Designing an antibody Fv against holo-[acyl-carrier-protein] synthase from Mycoplasmatota

Target: MVGIDLVKVSRFNNKTDEFVKKILSDYEQKIFKEVHPDKKPLFLARAWALKEAIFKADNSQADFSKIVVYKKDNKWCSNGFELSISHEGSLLIAIAIKKGKNEC

Starting heavy chain (HC) and light chain (LC), each numbered sequentially: VH: EVQLVESGGGLVKPGGSLKLSCAASGFKFKKFAMSWVRQTPEKRLELVAHIYSRSGETYYPDTVKGRFTISRDNAKNTLYLQMSSLKSEDTAMYYCTRDNHQDLRMDYWGQGTTLTVSS VL: DIVMTQSHKFMSTSVGDRVSITCKASQDVVPFLAWYQQRPGQSPKLLIYSANNRHTGVPDRFTGSGSGTDFTFTISSVQAEDLAVYYCQQRPMLHLTFGGGTKLEIK

The predicted pose of the binder on its target:
């Protein structure tokens, strides 16, 4: 099962606290509060694109606030998925490949 | 070269108030989240309060919410903990910590200041 | 709240031995677990973050492993200066919680 999502980073300019709470897990919200304002749209765009890709790879992952995405050892991670991102100019693309029960 | 120095601890009667201070040096204080962590006589470690660097938002566990207030003065590189309605259960060594959310670690701790709440 | 359990409050070992300390979380904490060392009379010192990353200046003999709910901290060849209490800490929740500590004694 594979999912892919493409977004414009500018789509995530000036998002409300309610939007943020809908798409970010508690962990991600904790990080987001420390992100420089100029980098907040990119942060949200990455989270959104990764979670849309995850949802397309596994439709049971419909509540984005319950999905945790993070970077460890220069690799994007979420439990049960292989992830990759590419970002060029205003565009960001994410891919998710569903794995069996495994660890990132 | 990073240093965190706590002060203001002492003996206080139940119901009393006390303000702790933590002087920070050797780093850009305003760029870091800060926390107070206490160590009970039983050697348990407990988060007491947290303050974000950019948003200024605060967090308190239920055990101290409404009684303790964390604040910071970025011009003086100083973290504060105002404590009121003190209970014997608040007796502990209080540590100031630098809490880096980007790296998910409390990477520097002060030496601590002791609060004793006793009749 | 996430409860962090260190099942052994005390462990005894000898210089040169390999020792492992365990920590169990009541909920999945992903790999966001830290290990701290507290030597007698000193404040806690960070050794391991994100389950298996050594903090700057931490000797190679200290390693961490695990994910989800089950975590292990290992000293591959214990030294006399490793006499300390070791605490685990979960990081994902705003209410950061610590394990009860494991005191390592050197024979």
């Amino acid at each position: 099962m594979v999912g892919i999502d493409l977004v414009k980073v500018s789509r995530f300019n000036n998002k409300t606290d309610e939007f943020v709470k809908k798409i970010l897990s508690d962990y991600e919200q904790k990080i987001f509060k420390e992100v420089h304002p100029d980098k907040k749209p990119l942060f949200l765009a990455r989270a959104w694109a990764l979670k849309e890709a995850i949802f397309k790879a596994d439709n049971s992952q419909a509540d984005f606030s319950k999905i945790v995405v993070y970077k460890k050892d220069n690799k994007w991670c979420s439990n049960g998925f292989e992830l990759s991102i590419s970002h060029e100019g205003s565009l960001l693309i994410a891919i998710a490949i569903k794995k069996g029960k495994n660890e990132c | 070269e990073v240093q965190l120095v706590e002060s203001g601890g002492g003996l206080v009667k139940p119901g009393g108030s006390l303000k702790l201070s933590c002087a920070a040096s050797g780093f850009k204080f305003k760029k870091f989240a800060m926390s107070w962590v206490r160590q009970t006589p039983e050697k348990r470690l407990e988060l007491v309060a947290h303050i974000y660097s950019r948003s200024g938002e605060t967090y308190y566990p239920d055990t101290v919410k409404g009684r303790f207030t964390i604040s910071r003065d970025n011009a003086k590189n100083t973290l504060y903990l105002q404590m009121s309605s003190l209970k014997s259960e608040d007796t502990a060594m209080y540590y100031c910590t630098r809490d880096n959310h980007q790296d998910l670690r409390m990477d520097y701790w002060g030496q601590g200041t002791t609060l004793t709440v006793s009749s | 709240d996430i409860v962090m359990t260190q099942s052994h409050k005390f462990m005894s070992t000898s210089v040169g031995d390999r020792v492992s300390i365990t920590c169990k979380a009541s909920q999945d904490v992903v790999p966001f677990l830290a290990w701290y060392q507290q030597r007698p009379g000193q404040s806690p010192k960070l050794l391991i973050y994100s389950a298996n990353n050594r903090h700057t200046g931490v000797p190679d003999r200290f390693t961490g492993s695990g994910s989800g709910t089950d975590f292990t901290f290992t000293i591959s060849s214990v030294q006399a200066e490793d006499l300390a209490v070791y605490y685990c800490q979960q990081r994902p929740m705003l209410h950061l919680t610590f394990g009860g500590g494991t005191k390592l004694e050197i024979k």

All structures and effects on binding described here are computed predictions, not measurements.

1. The design with LC L94D is predicted to bind about as well as the starting antibody, which remains the parent. That parent has no reliable docked position, and the new aspartate in CDR-L3 makes no consistent contact with the target, so the replacement tells us little.

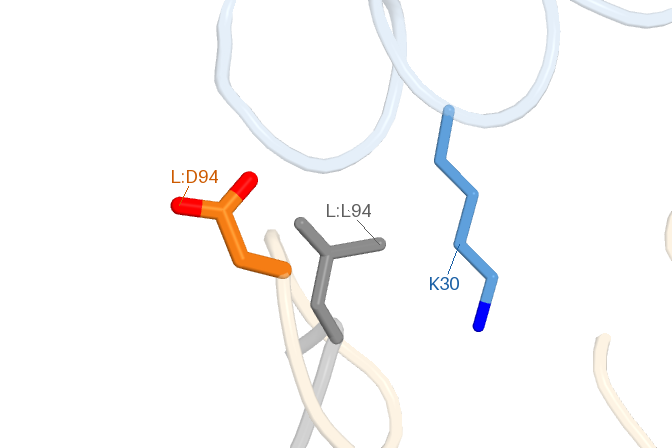
LC L94D near target Lys30, with the old side chain gray, the new one orange and the target's residues blue. The close-ups each come from a single predicted structure, whose polar contacts are dashed; the discussion ignores those that don't recur across predictions.

2. LC N53Y seems to diminish predicted affinity and is dropped. A small amide in CDR-L2 becomes a bulky aromatic, but neither version docks convincingly, so no contact explains the loss.

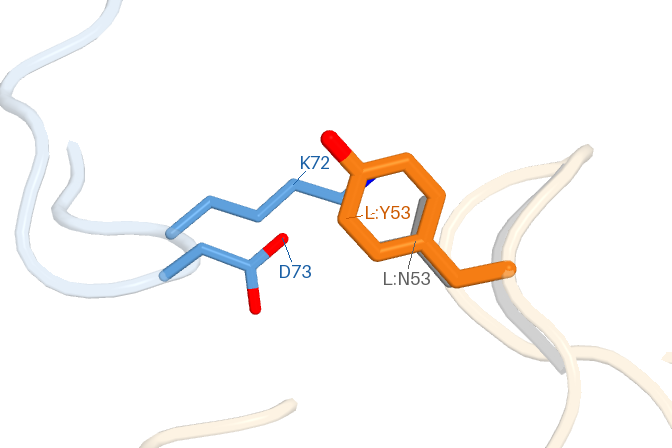
LC N53Y with target Lys72 and Asp73, the old binder laid onto the new pose.

3. HC R54D + H101R likely makes a looser binder than the parent in the model. It reverses a charge in CDR-H2 and adds a positive one in CDR-H3. The placement remains uncertain, and we cannot separate the two effects.

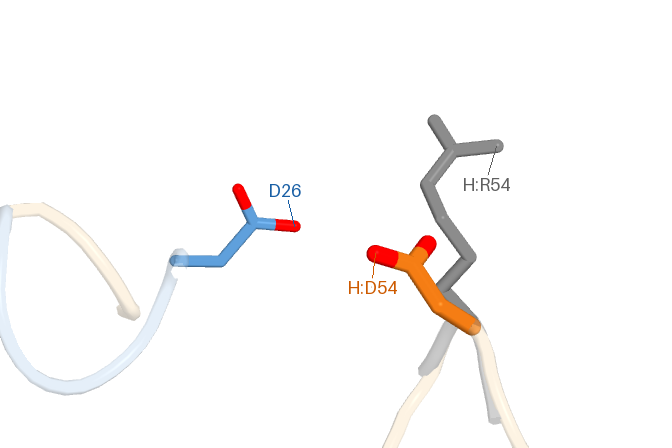
HC R54D with target Asp26, the old binder laid onto the new pose.

4. LC P31Q + F32W + P92M gives a predicted loss of affinity. Removing prolines from CDR-L1 and CDR-L3 could loosen both loops, and tryptophan needs more room than phenylalanine, but without a dependable complex these are only guesses.

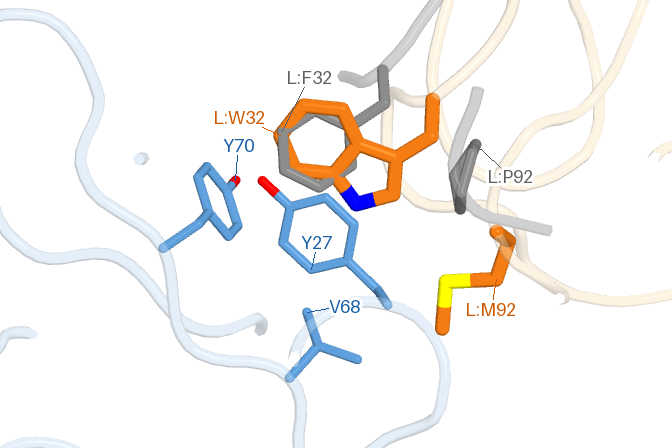
LC F32W + P92M with target Tyr27, Val68 and Tyr70.

5. With HC R54L + LC N52L, we expect a poorer binder than the parent. Two polar side chains, in CDR-H2 and CDR-L2, become leucines. The added hydrophobic surface produces no settled interface, and neither is kept.

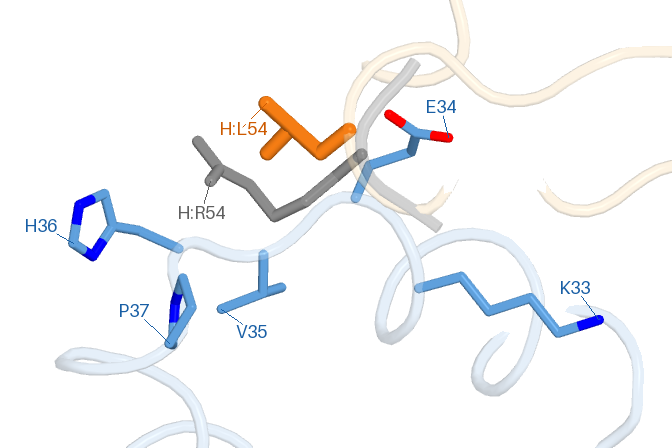
HC R54L beside target residues Lys33 through Pro37.

6. The design with HC Y52Q + LC N52E is predicted to bind more weakly than the parent. CDR-H2 loses an aromatic ring while CDR-L2 gains an acid. The docking is again unresolved, and either replacement could be responsible.

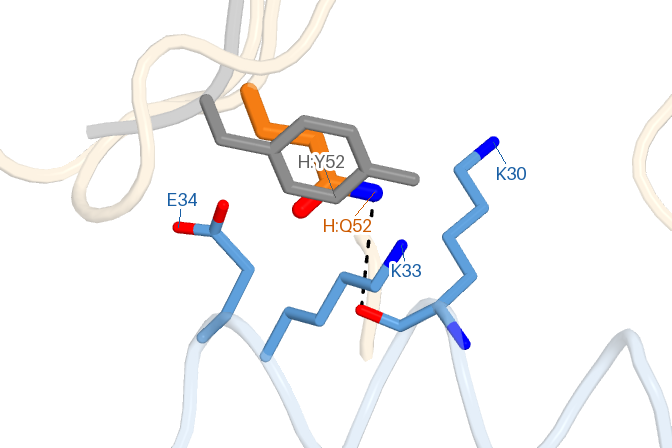
HC Y52Q with target Lys30, Lys33 and Glu34.

7. LC F32V appears to lower affinity in the model. As a lone replacement, it suggests that the ring in CDR-L1 is preferable to a small branched side chain, though there are no trustworthy contacts to show why.

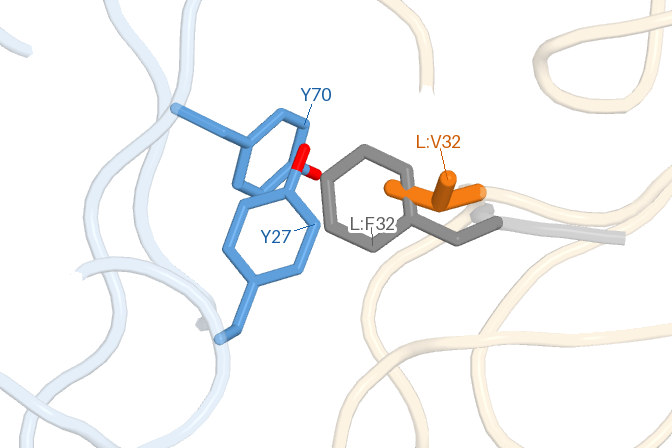
LC F32V with target Tyr27 and Tyr70.

8. HC S55P + LC P92Y is predicted to make a far tighter binder, and it becomes the parent. We now have a defined complex. LC Tyr92, in CDR-L3, lies against the target's helical Asp26 and Tyr27 and reaches Val68 in a loop; a broad ring is well suited to spanning such a patch. HC Pro55 makes no lasting contact, although it might stiffen CDR-H2. The tyrosine is the visible contributor, but the two arrive together and share the credit.

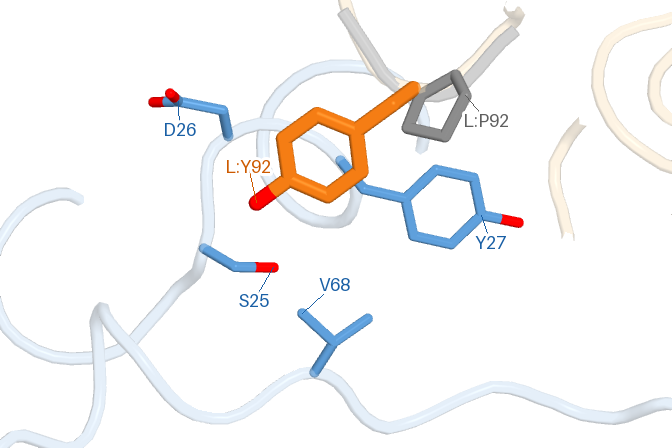
LC P92Y with target Ser25, Asp26, Tyr27 and Val68.

9. HC Y52R brings a large predicted loss. In the parent, this CDR-H2 tyrosine rests against Lys33 and Glu34 of the target helix. The arginine instead forms a salt bridge with target Asp38, and the antibody docks differently. The ring probably helps hold the parent's orientation, and the new ion pair does not compensate. Tyrosine stays.

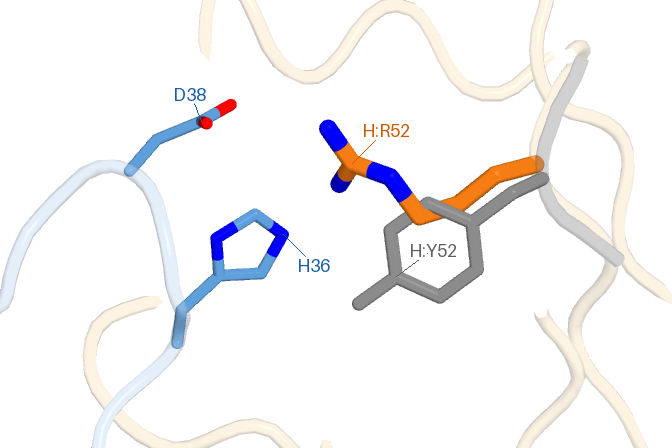
HC Y52R with target His36 and Asp38, the old binder laid onto the new pose.

10. LC N52D is expected to bind better than the parent and is carried forward. A hydrogen bond to Lys72, on a target strand, becomes a salt bridge with almost no change in side-chain size. That plausibly outweighs the like charge of nearby target Asp73. Glutamate here showed no such benefit in design 6, but it is longer and came with another replacement in an undocked antibody.
The heavy chain also adjusts. HC His101 gains packing on target Lys30 and a backbone hydrogen bond to Glu34, HC Gln102 meets target Ile31, and HC Ser53 loses its hydrogen bonds to Glu34.

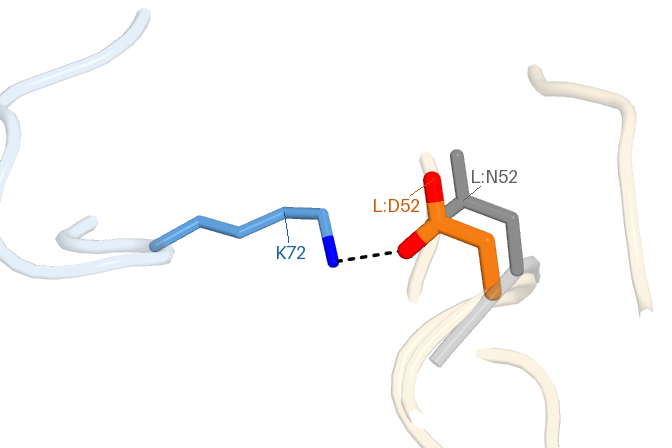
LC N52D with target Lys72.

11. The design with HC R54Q + LC M93N is a weaker predicted binder, so the parent stands. At HC position 54, glutamine only grazes target Lys33 and Val35 through Pro37, just as arginine did. In CDR-L3, Met93 had lain against target Asp26, whereas the shorter, polar asparagine merely brushes Lys30. HC Gln102 also loses a hydrogen bond to target Glu34. The lost methionine packing is a reasonable suspect, though it is not tested alone.

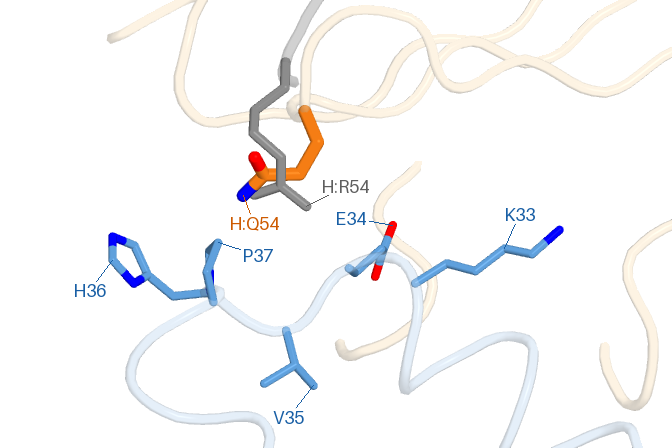
HC R54Q beside target Lys33, Glu34, Val35, His36 and Pro37.

12. HC R54Q + LC R91Y + L96E seems to enhance predicted affinity, and all three pass into the new parent. In CDR-L3, Leu96 hardly reached target Lys30, but Glu96 forms a salt bridge with it. LC Tyr91 keeps the backbone hydrogen bond that arginine made to the same lysine while removing a positive charge from its vicinity. Together they should make a more welcoming site for a cation, and HC Asp103 adds a backbone hydrogen bond to it.
HC Gln54 now hydrogen-bonds to the backbone of target Glu34 and packs against Glu34 and Val35. It did not do so in design 11, so its role evidently depends on context. HC Ser53 regains its bonds to Glu34, while HC His101 gives up its contacts with Lys30 and Glu34. No single replacement can claim the gain.

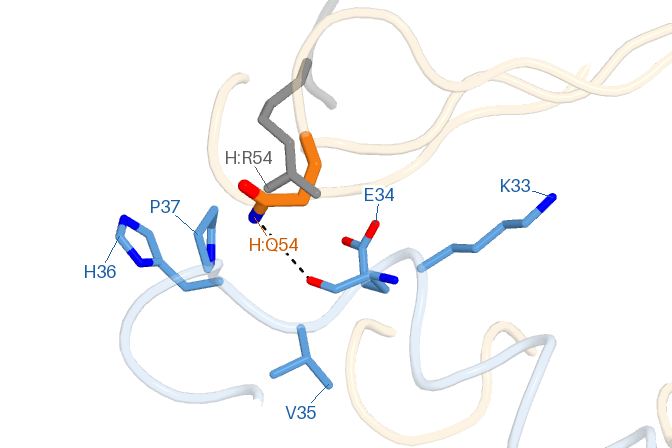
HC R54Q with the target segment from Lys33 to Pro37.

13. LC S50K + Y92M + E96W makes a much looser binder in the prediction, and the defined complex disappears. Three contact sites change at once. Ser50 in CDR-L2 had packed against target Lys72 and made a backbone hydrogen bond to it, so a lysine here may be repelled. Methionine removes the ring over target Asp26, Tyr27 and Val68, and tryptophan cannot keep the salt bridge to Lys30. None is retained.

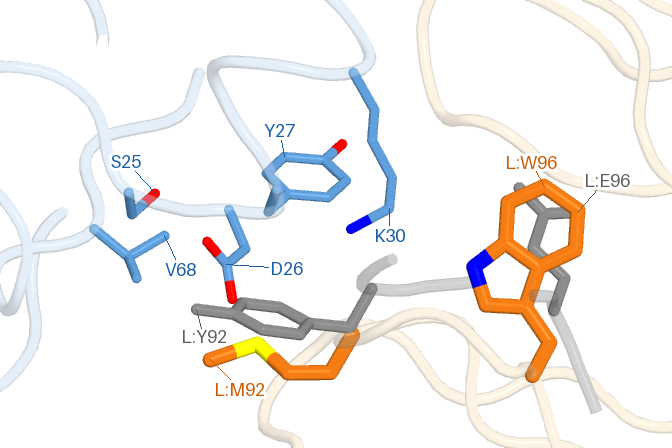
LC Y92M + E96W with target Asp26, Tyr27, Lys30 and Val68.

14. LC Y92M alone gives a predicted affinity loss, though a smaller one. The flexible methionine only skims target Asp26, Tyr27 and Lys30. LC Phe32 picks up the contact with target Val68, but HC Asp103 loses its backbone bond to Lys30. This supports a real role for the tyrosine, and implies that the other replacements contribute to the collapse in design 13.

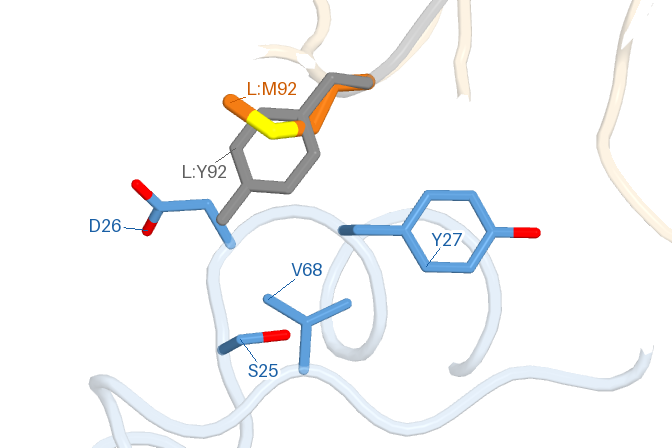
LC Y92M against target Ser25, Asp26, Tyr27 and Val68.

15. HC Q102E + LC N53S is expected to be on par with the parent, which we keep. HC position 102 has only glancing contact with target Tyr27 and Ile31, as amide or acid. LC Asn53 hydrogen-bonded to target Lys72 and Asp73, whereas serine scarcely reaches Lys72. Those bonds may be worth little, unless the glutamate offsets their loss.

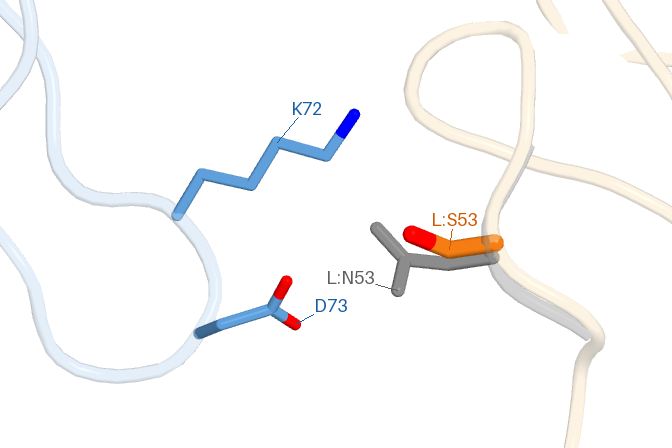
LC N53S with target Lys72 and Asp73.

16. The design with HC F32Y + LC Y91D + L94I is predicted to bind less well and is set aside. Local contacts hardly change: HC position 32 in CDR-H1 stays marginal to target Glu34, LC Asp91 retains the backbone bond to Lys30, and LC Ile94 packs on that lysine as leucine did. Farther off, HC Asp103 gains a hydrogen bond to target Tyr27, but HC Gln54 leaves Val35, and LC Ser50 and Asn53 lose hydrogen bonds to Lys72. A subtle shift of the interface may be the cost, with no one replacement clearly to blame.

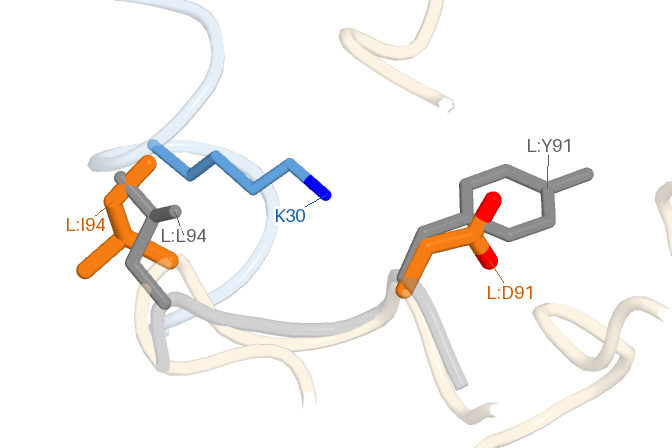
LC Y91D + L94I around target Lys30.

17. LC Y91F seems to reduce predicted affinity, so tyrosine stays. Only the hydroxyl is removed, and the backbone bond to target Lys30 survives. Yet HC Asp103 and Leu104 lose their contacts with Lys30, and HC Gln54 loses Val35, while HC Leu104 meets target Tyr27 and HC His101 meets Glu34. The hydroxyl may help position CDR-H3, although no direct target contact accounts for its value.

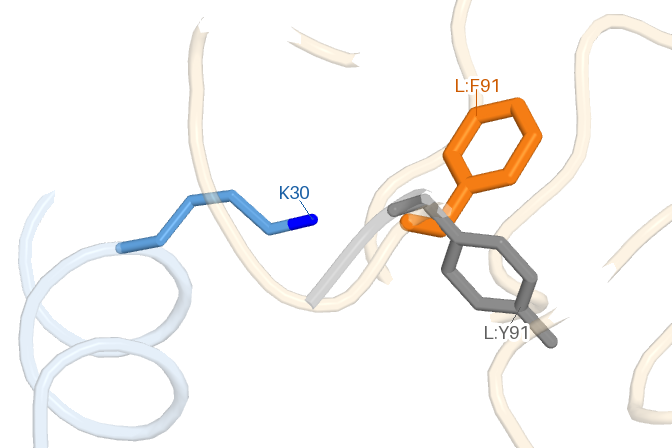
LC Y91F with target Lys30.

The best design overall is design 12, carrying HC R54Q + S55P and LC N52D + R91Y + P92Y + L96E. It has a confidently modelled interface and is predicted to bind far better than the starting antibody.

Final sequences: VH: EVQLVESGGGLVKPGGSLKLSCAASGFKFKKFAMSWVRQTPEKRLELVAHIYSQPGETYYPDTVKGRFTISRDNAKNTLYLQMSSLKSEDTAMYYCTRDNHQDLRMDYWGQGTTLTVSS VL: DIVMTQSHKFMSTSVGDRVSITCKASQDVVPFLAWYQQRPGQSPKLLIYSADNRHTGVPDRFTGSGSGTDFTFTISSVQAEDLAVYYCQQYYMLHETFGGGTKLEIK

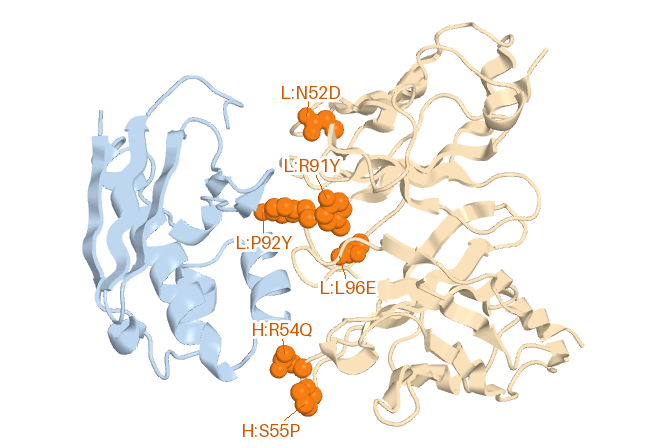
The final complex, target pale blue and binder pale orange, with side chains that differ from the start shown as orange spheres.

The predictions favor a binder that meets each of two target lysines with an acid. Target Lys30 pairs with LC Glu96, flanked by LC Leu94, HC Leu104 and backbone hydrogen bonds from LC Tyr91 and HC Asp103. Target Lys72 pairs with LC Asp52, with a small serine at LC 50 alongside. The patch formed by target Asp26, Tyr27, Val68 and Tyr70 favors aromatic and nonpolar cover, above all LC Tyr92, supported by LC Val30, Pro31, Phe32 and Met93. Around target Lys33 to Val35, the model prefers the ring of HC Tyr52 and neutral hydrogen-bonding partners at HC 53 and 54.

The same predictions argue against arginine at HC 52, against giving up the rings at LC 32 and 92, and against removing the hydroxyl at LC 91. Less certainly, since these changes come only in combination, they discourage a positive charge at LC 50, a short polar residue at LC 93 and a bulky neutral one at LC 96.